The target is the MTTase N-terminal domain of the ribosomal protein uS12 methylthiotransferase RimO from Leptospira interrogans serogroup Icterohaemorrhagiae serovar copenhageni: KKFYITTLGCPKNIADSMSMHHSLLEEGFTPASLPEESDFHFINTCTFIQSATEETIQTILSAAQVKKQNHQKLVVVGCFAERYPDNIHSEIPEVDLFFGTGKYSQAGKILREKFP

The starting design is a 67-residue minibinder: MRYENLSPEERREIREQLLAFIRDNSEEELIEFYRRMDYFFTVLPGVKMSPHTEYFYVLFTEYINSL

Backbone model:
Amino acid sequence: KKFYITTLGCPKNIADSMSMHHSLLEEGFTPASLPEESDFHFINTCTFIQSATEETIQTILSAAQVKKQNHQKLVVVGCFAERYPDNIHSEIPEVDLFFGTGKYSQAGKILREKFP
Amino acid sequence: MRYENLSPEERREIREQLLAFIRDNSEEELIEFYRRMDYFFTVLPGVKMSPHTEYFYVLFTEYINSL
Repeated sequence: KKFYITTLGCPKNIADSMSMHHSLLEEGFTPASLPEESDFHFINTCTFIQSATEETIQTILSAAQVKKQNHQKLVVVGCFAERYPDNIHSEIPEVDLFFGTGKYSQAGKILREKFP
Repeated sequence: MRYENLSPEERREIREQLLAFIRDNSEEELIEFYRRMDYFFTVLPGVKMSPHTEYFYVLFTEYINSL
């Protein structure tokens, strides 16, 4: 199964995407060349500043359109997933999984458990 | 460049993020983080930056090159 990570925001999010990438490789997932070619598209989100929140929402909505056409699972992680889980779940049902900021190094195991 | 559409306020916010990051870390830590970040986004497959992150990366590259 293939993955792709879209990274938004600040230095912390960059570091977290590095951890997530490593975790996915450790569990035998392989990287896709393009987001639409992946089985799992991760959006690592940032809500620290208002403009990053707006970018996050636009990125999630765009990815939601792409996943429908390519039979992908859309995974939203990070600050947005942690701060707005109830709102985003009801408004963007296309997101298949949310997990918060403390689980980046577990991403591969979470996927194995959730989507065997 | 995807970041070309960022507003002046967005660019200012991102610049302030970089300045805070520079202030909070030693020069050696910044160089090491830059090396890891640059490899991650330019060499490893399966990743990309958003426009905000691209602008941060451009500014950070300029800072590192100025050392």

The site comprises a target strand (Y4 to L8) that pairs with the binder backbone, a largely nonpolar helical face (P11, I14, M18, H21), and a more polar patch around S51 and E55. Structures and effects on binding all come from computation, not experiment. Each step modifies the parent, the best design so far. Residues below belong to the binder unless assigned to the target.

Step 1 combines E to A at position 10, Q to S at 17, F to Y at 41 and T to A at 53. E10 contacts target S51, Q17 grazes target C10 and F48, and F41 and T53 meet target T7 and I14, with T53 hydrogen-bonding to the target backbone. In simulations, the variant is predicted to bind about as favorably as the parent, which is kept. Y41 and A53 make little contact, but F40 gains target T7 and I14, possibly compensating.

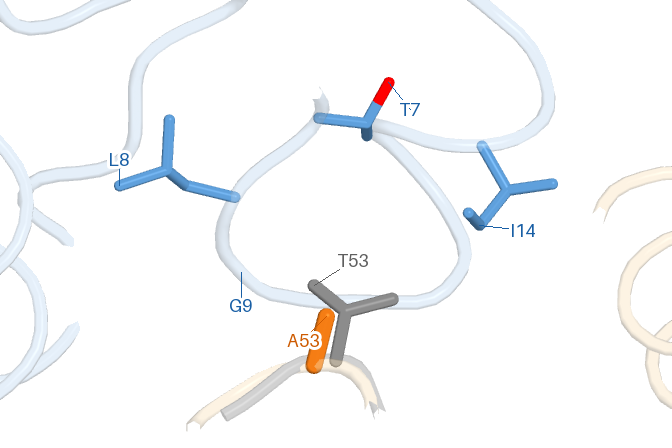
T to A at position 53 is shown with target T7, G9 and I14 (old side chain gray, new orange, target blue). Dashes in these pictures mark polar contacts in a single prediction; the text follows the consensus of the predictions, so the two can differ.

Step 2 substitutes F to S at position 40, whose ring lies against target S17, M18 and H21. The variant is predicted to be a far weaker binder than the parent. It cannot be placed reliably on the target, plausibly because a small polar serine cannot cover this helical face.

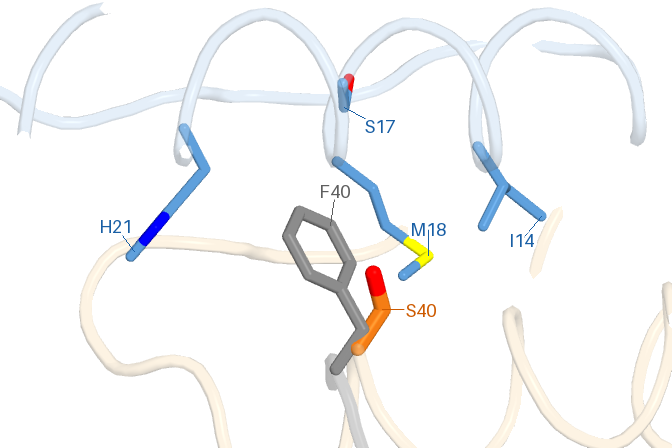
F to S at position 40 is shown with target S17, M18 and H21.

Step 3 pairs K to Q at position 48 with S to T at 50. Both original residues bond to the target strand through their backbones; K48 also rests on target Y4 and T6, and S50 on target L8 and E55. The computed effect is an improvement, and the variant becomes the parent. Q48 adds a hydrogen bond to target T6, while T50 keeps the contacts of serine. The new bond may help, although neither substitution is tested alone.

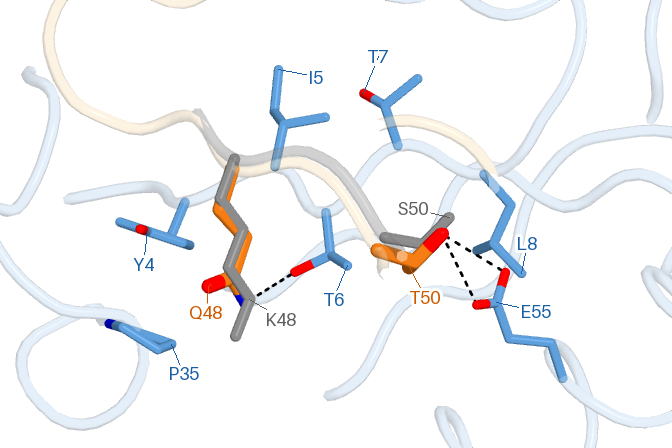
K to Q at position 48 and S to T at 50 are shown with target Y4, T6, L8 and E55.

Step 4 substitutes T to G at position 50, where threonine touches target L8 and hydrogen-bonds to target E55. The variant is predicted to bind more favorably and is carried forward. Glycine retains only the backbone pairing with target T7, while neighboring P51 now reaches target E55. Removing the side chain may let the loop settle more comfortably.

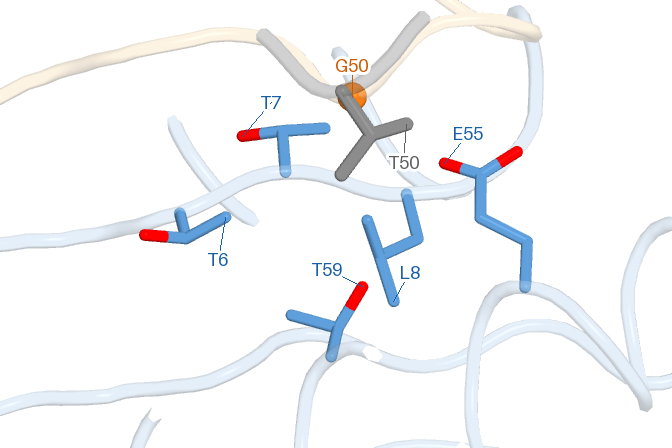
T to G at position 50 is shown with target T7, L8 and E55.

Step 5 substitutes E to A at position 10, which rests against target S51. The variant is predicted to be neither stronger nor weaker, and the parent stays. Alanine only brushes that serine, suggesting that the glutamate contributes little.

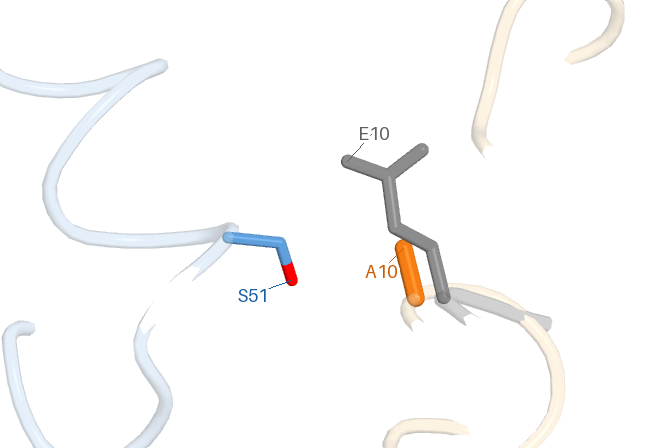
E to A at position 10 is shown with target S51.

Step 6 combines E to Y at position 10 and Q to F at 17, which contact target S51 and C10, respectively. The computed effect is neutral, and neither is kept. Y10 adds target I49 and a hydrogen bond to target E55, and F17 adds target P11. Contacts lost by F33 and H52 may offset these gains.

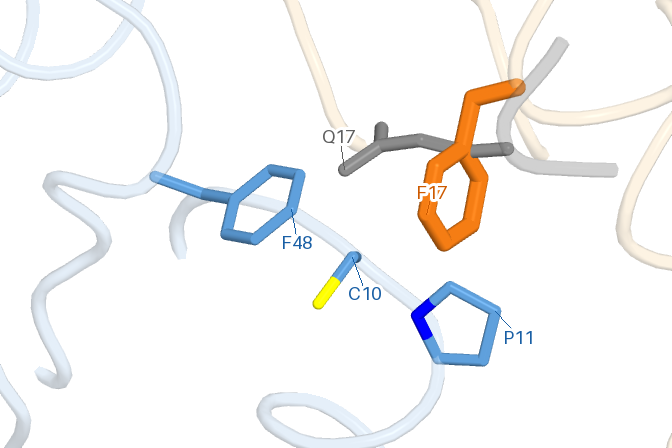
Q to F at position 17 is shown with target C10, P11 and F48.

Step 7 combines F to N at position 40, F to S at 41, Q to Y at 48 and H to W at 52. The phenylalanines cover the target helix, Q48 lines the target strand, and H52 hydrogen-bonds to target S51 and E55. In simulations, the variant is predicted to bind far less favorably than the parent. No reliable binding geometry emerges. Losing F40 may suffice, as in step 2, but the other substitutions could contribute.

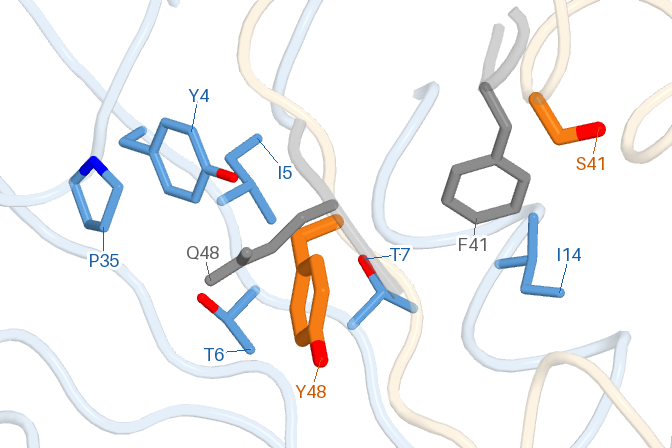
Q to Y at position 48 and F to S at 41 are shown with target Y4, T6, T7 and I14.

Step 8 substitutes E to D at position 10, shortening the side chain that touches target S51. Predicted binding is neither stronger nor weaker, so the parent stands. D10 hydrogen-bonds to that serine while E13 and H52 cease to, apparently an even exchange.

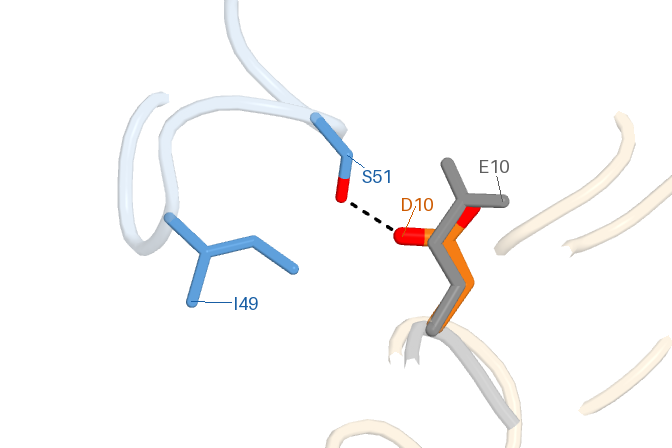
E to D at position 10 is shown with target I49 and S51.

Step 9 substitutes P to D at position 45, a loop residue that touches target P31 and bonds through its backbone to target H21. The modelled effect is neutral, and proline is retained. Aspartate preserves both interactions, which seem not to require the ring.

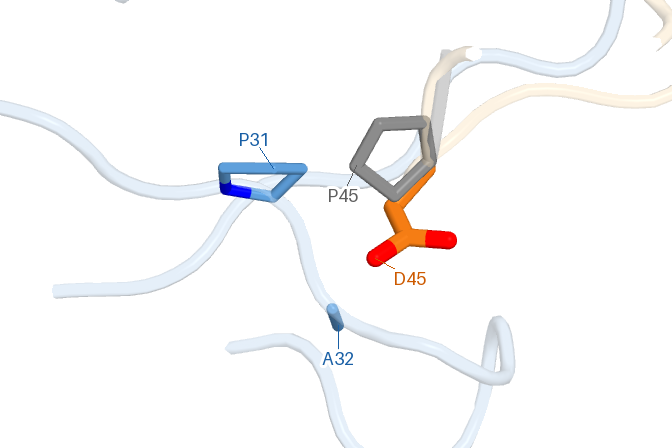
P to D at position 45 is shown with target P31 and A32.

Step 10 combines M to Q at position 1, E to V at 10, P to G at 51 and H to T at 52. M1 makes no lasting contact, E10 meets target S51, P51 meets target E55, and H52 hydrogen-bonds to both target residues. The variant is predicted to bind more favorably, and it becomes the parent. Q1 remains unengaged, V10 touches target S51 and A52, and the G51 backbone bonds to target E55. T52 bonds to target E55 and the backbone of target G9. Glycine offers an amide hydrogen that proline lacks, which may suit the nearby carboxylate, but individual contributions are unresolved.

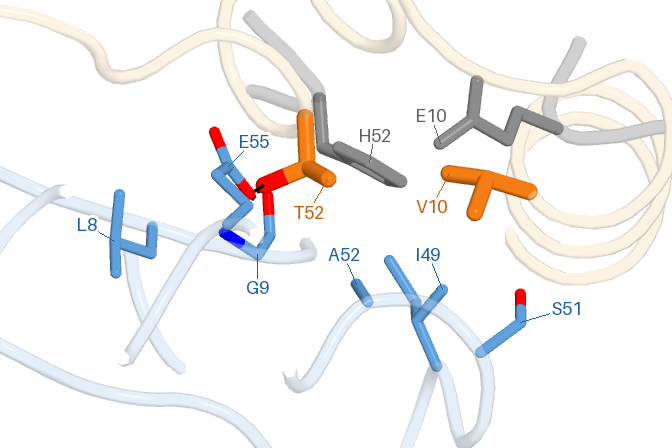
H to T at position 52 and E to V at 10 are shown with target G9, S51, A52 and E55.

Step 11 pairs F to L at position 33 with F to Y at 56; both original rings rest on target P11 and I14. The variant is expected to be much the weaker binder. L33 disengages, and Y56 contacts target C10 and P11 but no longer target I14. Poorer coverage of this nonpolar patch is the likely cause.

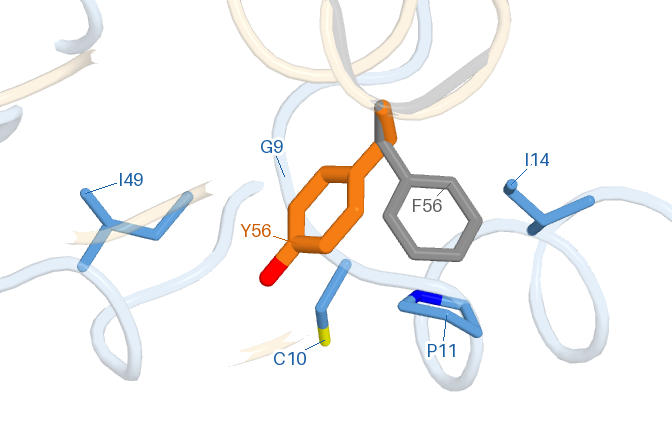
F to Y at position 56 is shown with target C10, P11 and I14.

Step 12 combines I to S at position 14, which grazes target I49, and G to I at 50, which pairs with target T7. The computed effect is a reduction in binding. S14 remains peripheral, while I50 adds contacts with target T6, L8 and T59, and G51 loses its bond to target E55. The added bulk may displace the loop.

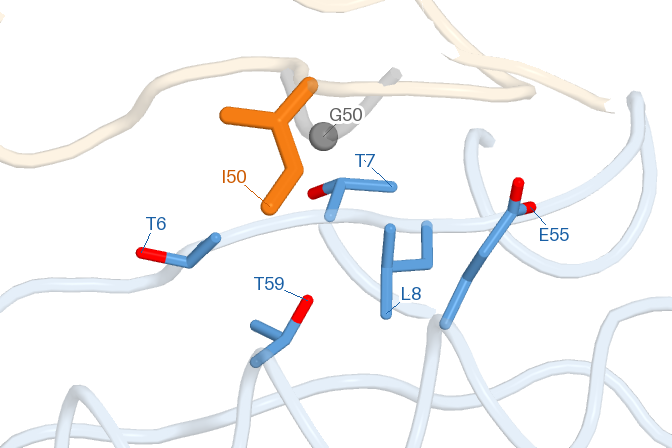
G to I at position 50 is shown with target T6, L8, E55 and T59.

Step 13 combines Q to Y at position 17, which touches target C10, and F to L at 56, which covers target P11 and I14. The variant is expected to bind less favorably than the parent. Y17 gains target P11 and F48, but L56 loses target I14. Because a ring at 17 appears tolerated in step 6, the smaller side chain at 56 is the likelier cause.

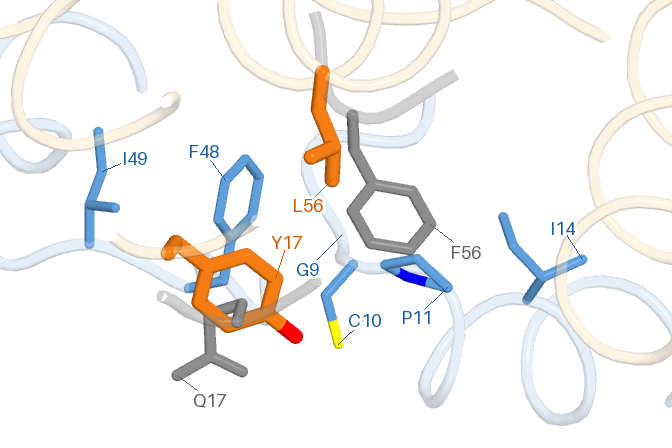
F to L at position 56 and Q to Y at 17 are shown with target C10, P11, I14 and F48.

Step 14 substitutes F to V at position 33, on target P11 and I14. The variant is predicted to be a far weaker binder. Valine reaches only target P11, and more distant interactions lapse, including the backbone bond from G46 to target A32. The large ring probably both covers the patch and helps orient the binder.

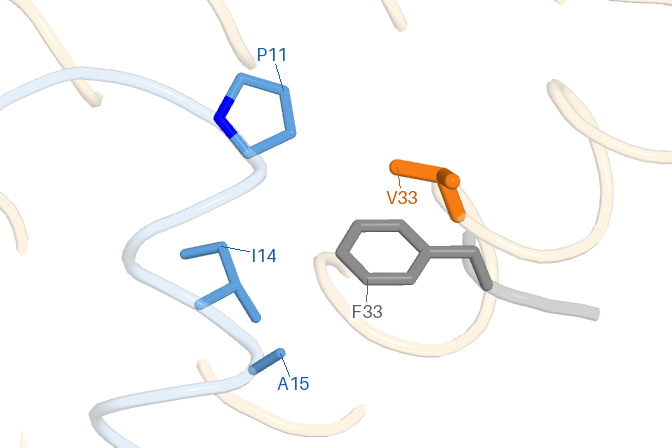
F to V at position 33 is shown with target P11, I14 and A15.

Step 15 combines V to H at position 10, E to S at 13, F to L at 21 and V to F at 47. V10 touches target S51 and A52, E13 hydrogen-bonds to target Q50 and S51, F21 meets target P11, and the V47 backbone bonds to target Y4. The computed effect is a large reduction in binding. H10 adds target I49 and L21 keeps its contact, but S13 loses the hydrogen bonds. F47 reaches target I5, S17 and H21, while F40 loses target S17 and L44 loses target H21. The new ring may compete with its neighbors, though its effect is not isolated.

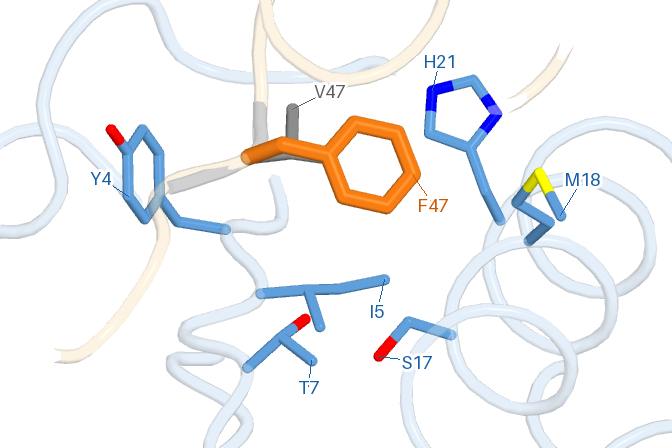
V to F at position 47 is shown with target I5, S17 and H21.

Step 16 substitutes G to H at position 50, where glycine pairs with the backbone of target T7. In simulations, the variant is predicted to bind less favorably than the parent. Like isoleucine, histidine contacts target T6, L8 and T59, and G51 again loses its bond to target E55; the bond from V47 to target Y4 also disappears. Bulk here seems to cost more in backbone bonding than it returns in packing.

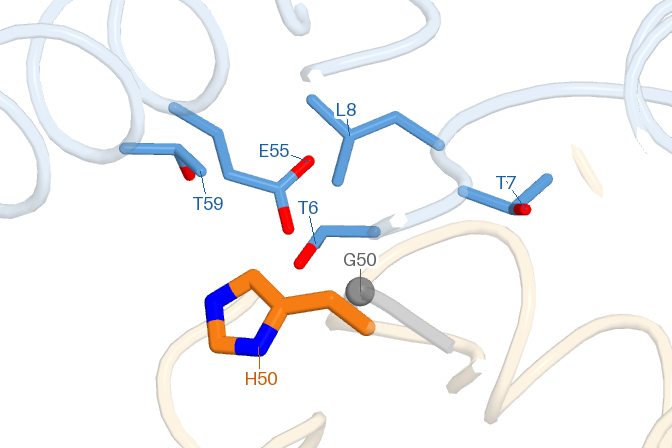
G to H at position 50 is shown with target T6, L8, E55 and T59.

Step 17 combines I to Q at position 14, F to Y at 41, T to S at 53 and F to V at 56. Binder I14 grazes target I49, the others all contact target I14, and T53 also bonds to the backbone of target T7 and G9. The variant is predicted to bind far more weakly. Q14 rests on target I49 and V56 still touches target P11 and I14, but Y41 loses target T7, and S53 only contacts target L8. Lost hydrogen bonds and reduced nonpolar bulk may act together, although substitutions at 41 and 53 are tolerated in step 1.

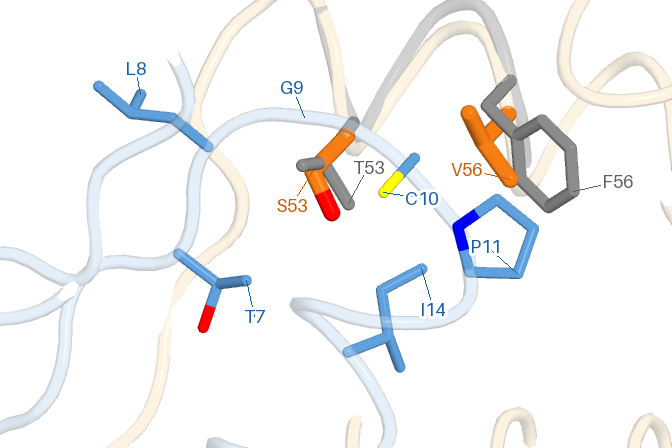
T to S at position 53 and F to V at 56 are shown with target T7, G9, P11 and I14.

The best design is that of step 10, which has a confidently modelled interface and is predicted to bind far better than the start: QRYENLSPEVRREIREQLLAFIRDNSEEELIEFYRRMDYFFTVLPGVQMGGTTEYFYVLFTEYINSL

It differs from the start by carrying Q1, V10, Q48, G50, G51 and T52.

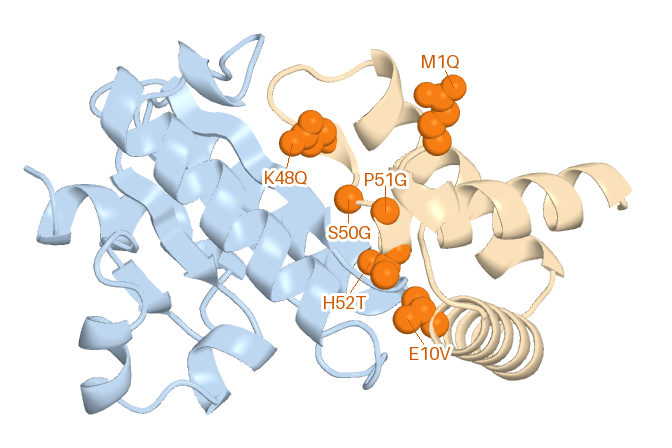
The final complex is shown with the target pale blue, the binder pale orange and side chains that differ from the start as orange spheres.

Against this target, the predictions favor large nonpolar side chains over the helical face: F33 and F56 on target P11 and I14, and F40 on target S17, M18 and H21. Single substitutions support this at 33 and 40, whereas the evidence at 56 comes from combinations. The predictions also favor backbone pairing with the target strand from G46 to G50, with glutamine at 48 and no side chain at 50. In the best design, G51 and T52 then hydrogen-bond to target E55, and E13 to target Q50 and S51. Position 10 tolerates varied chemistry, and 45 accepts aspartate. The changes to avoid are shrinking the rings at 33, 40 and probably 56, and adding bulk at 50 or possibly 47, even where it creates new contacts.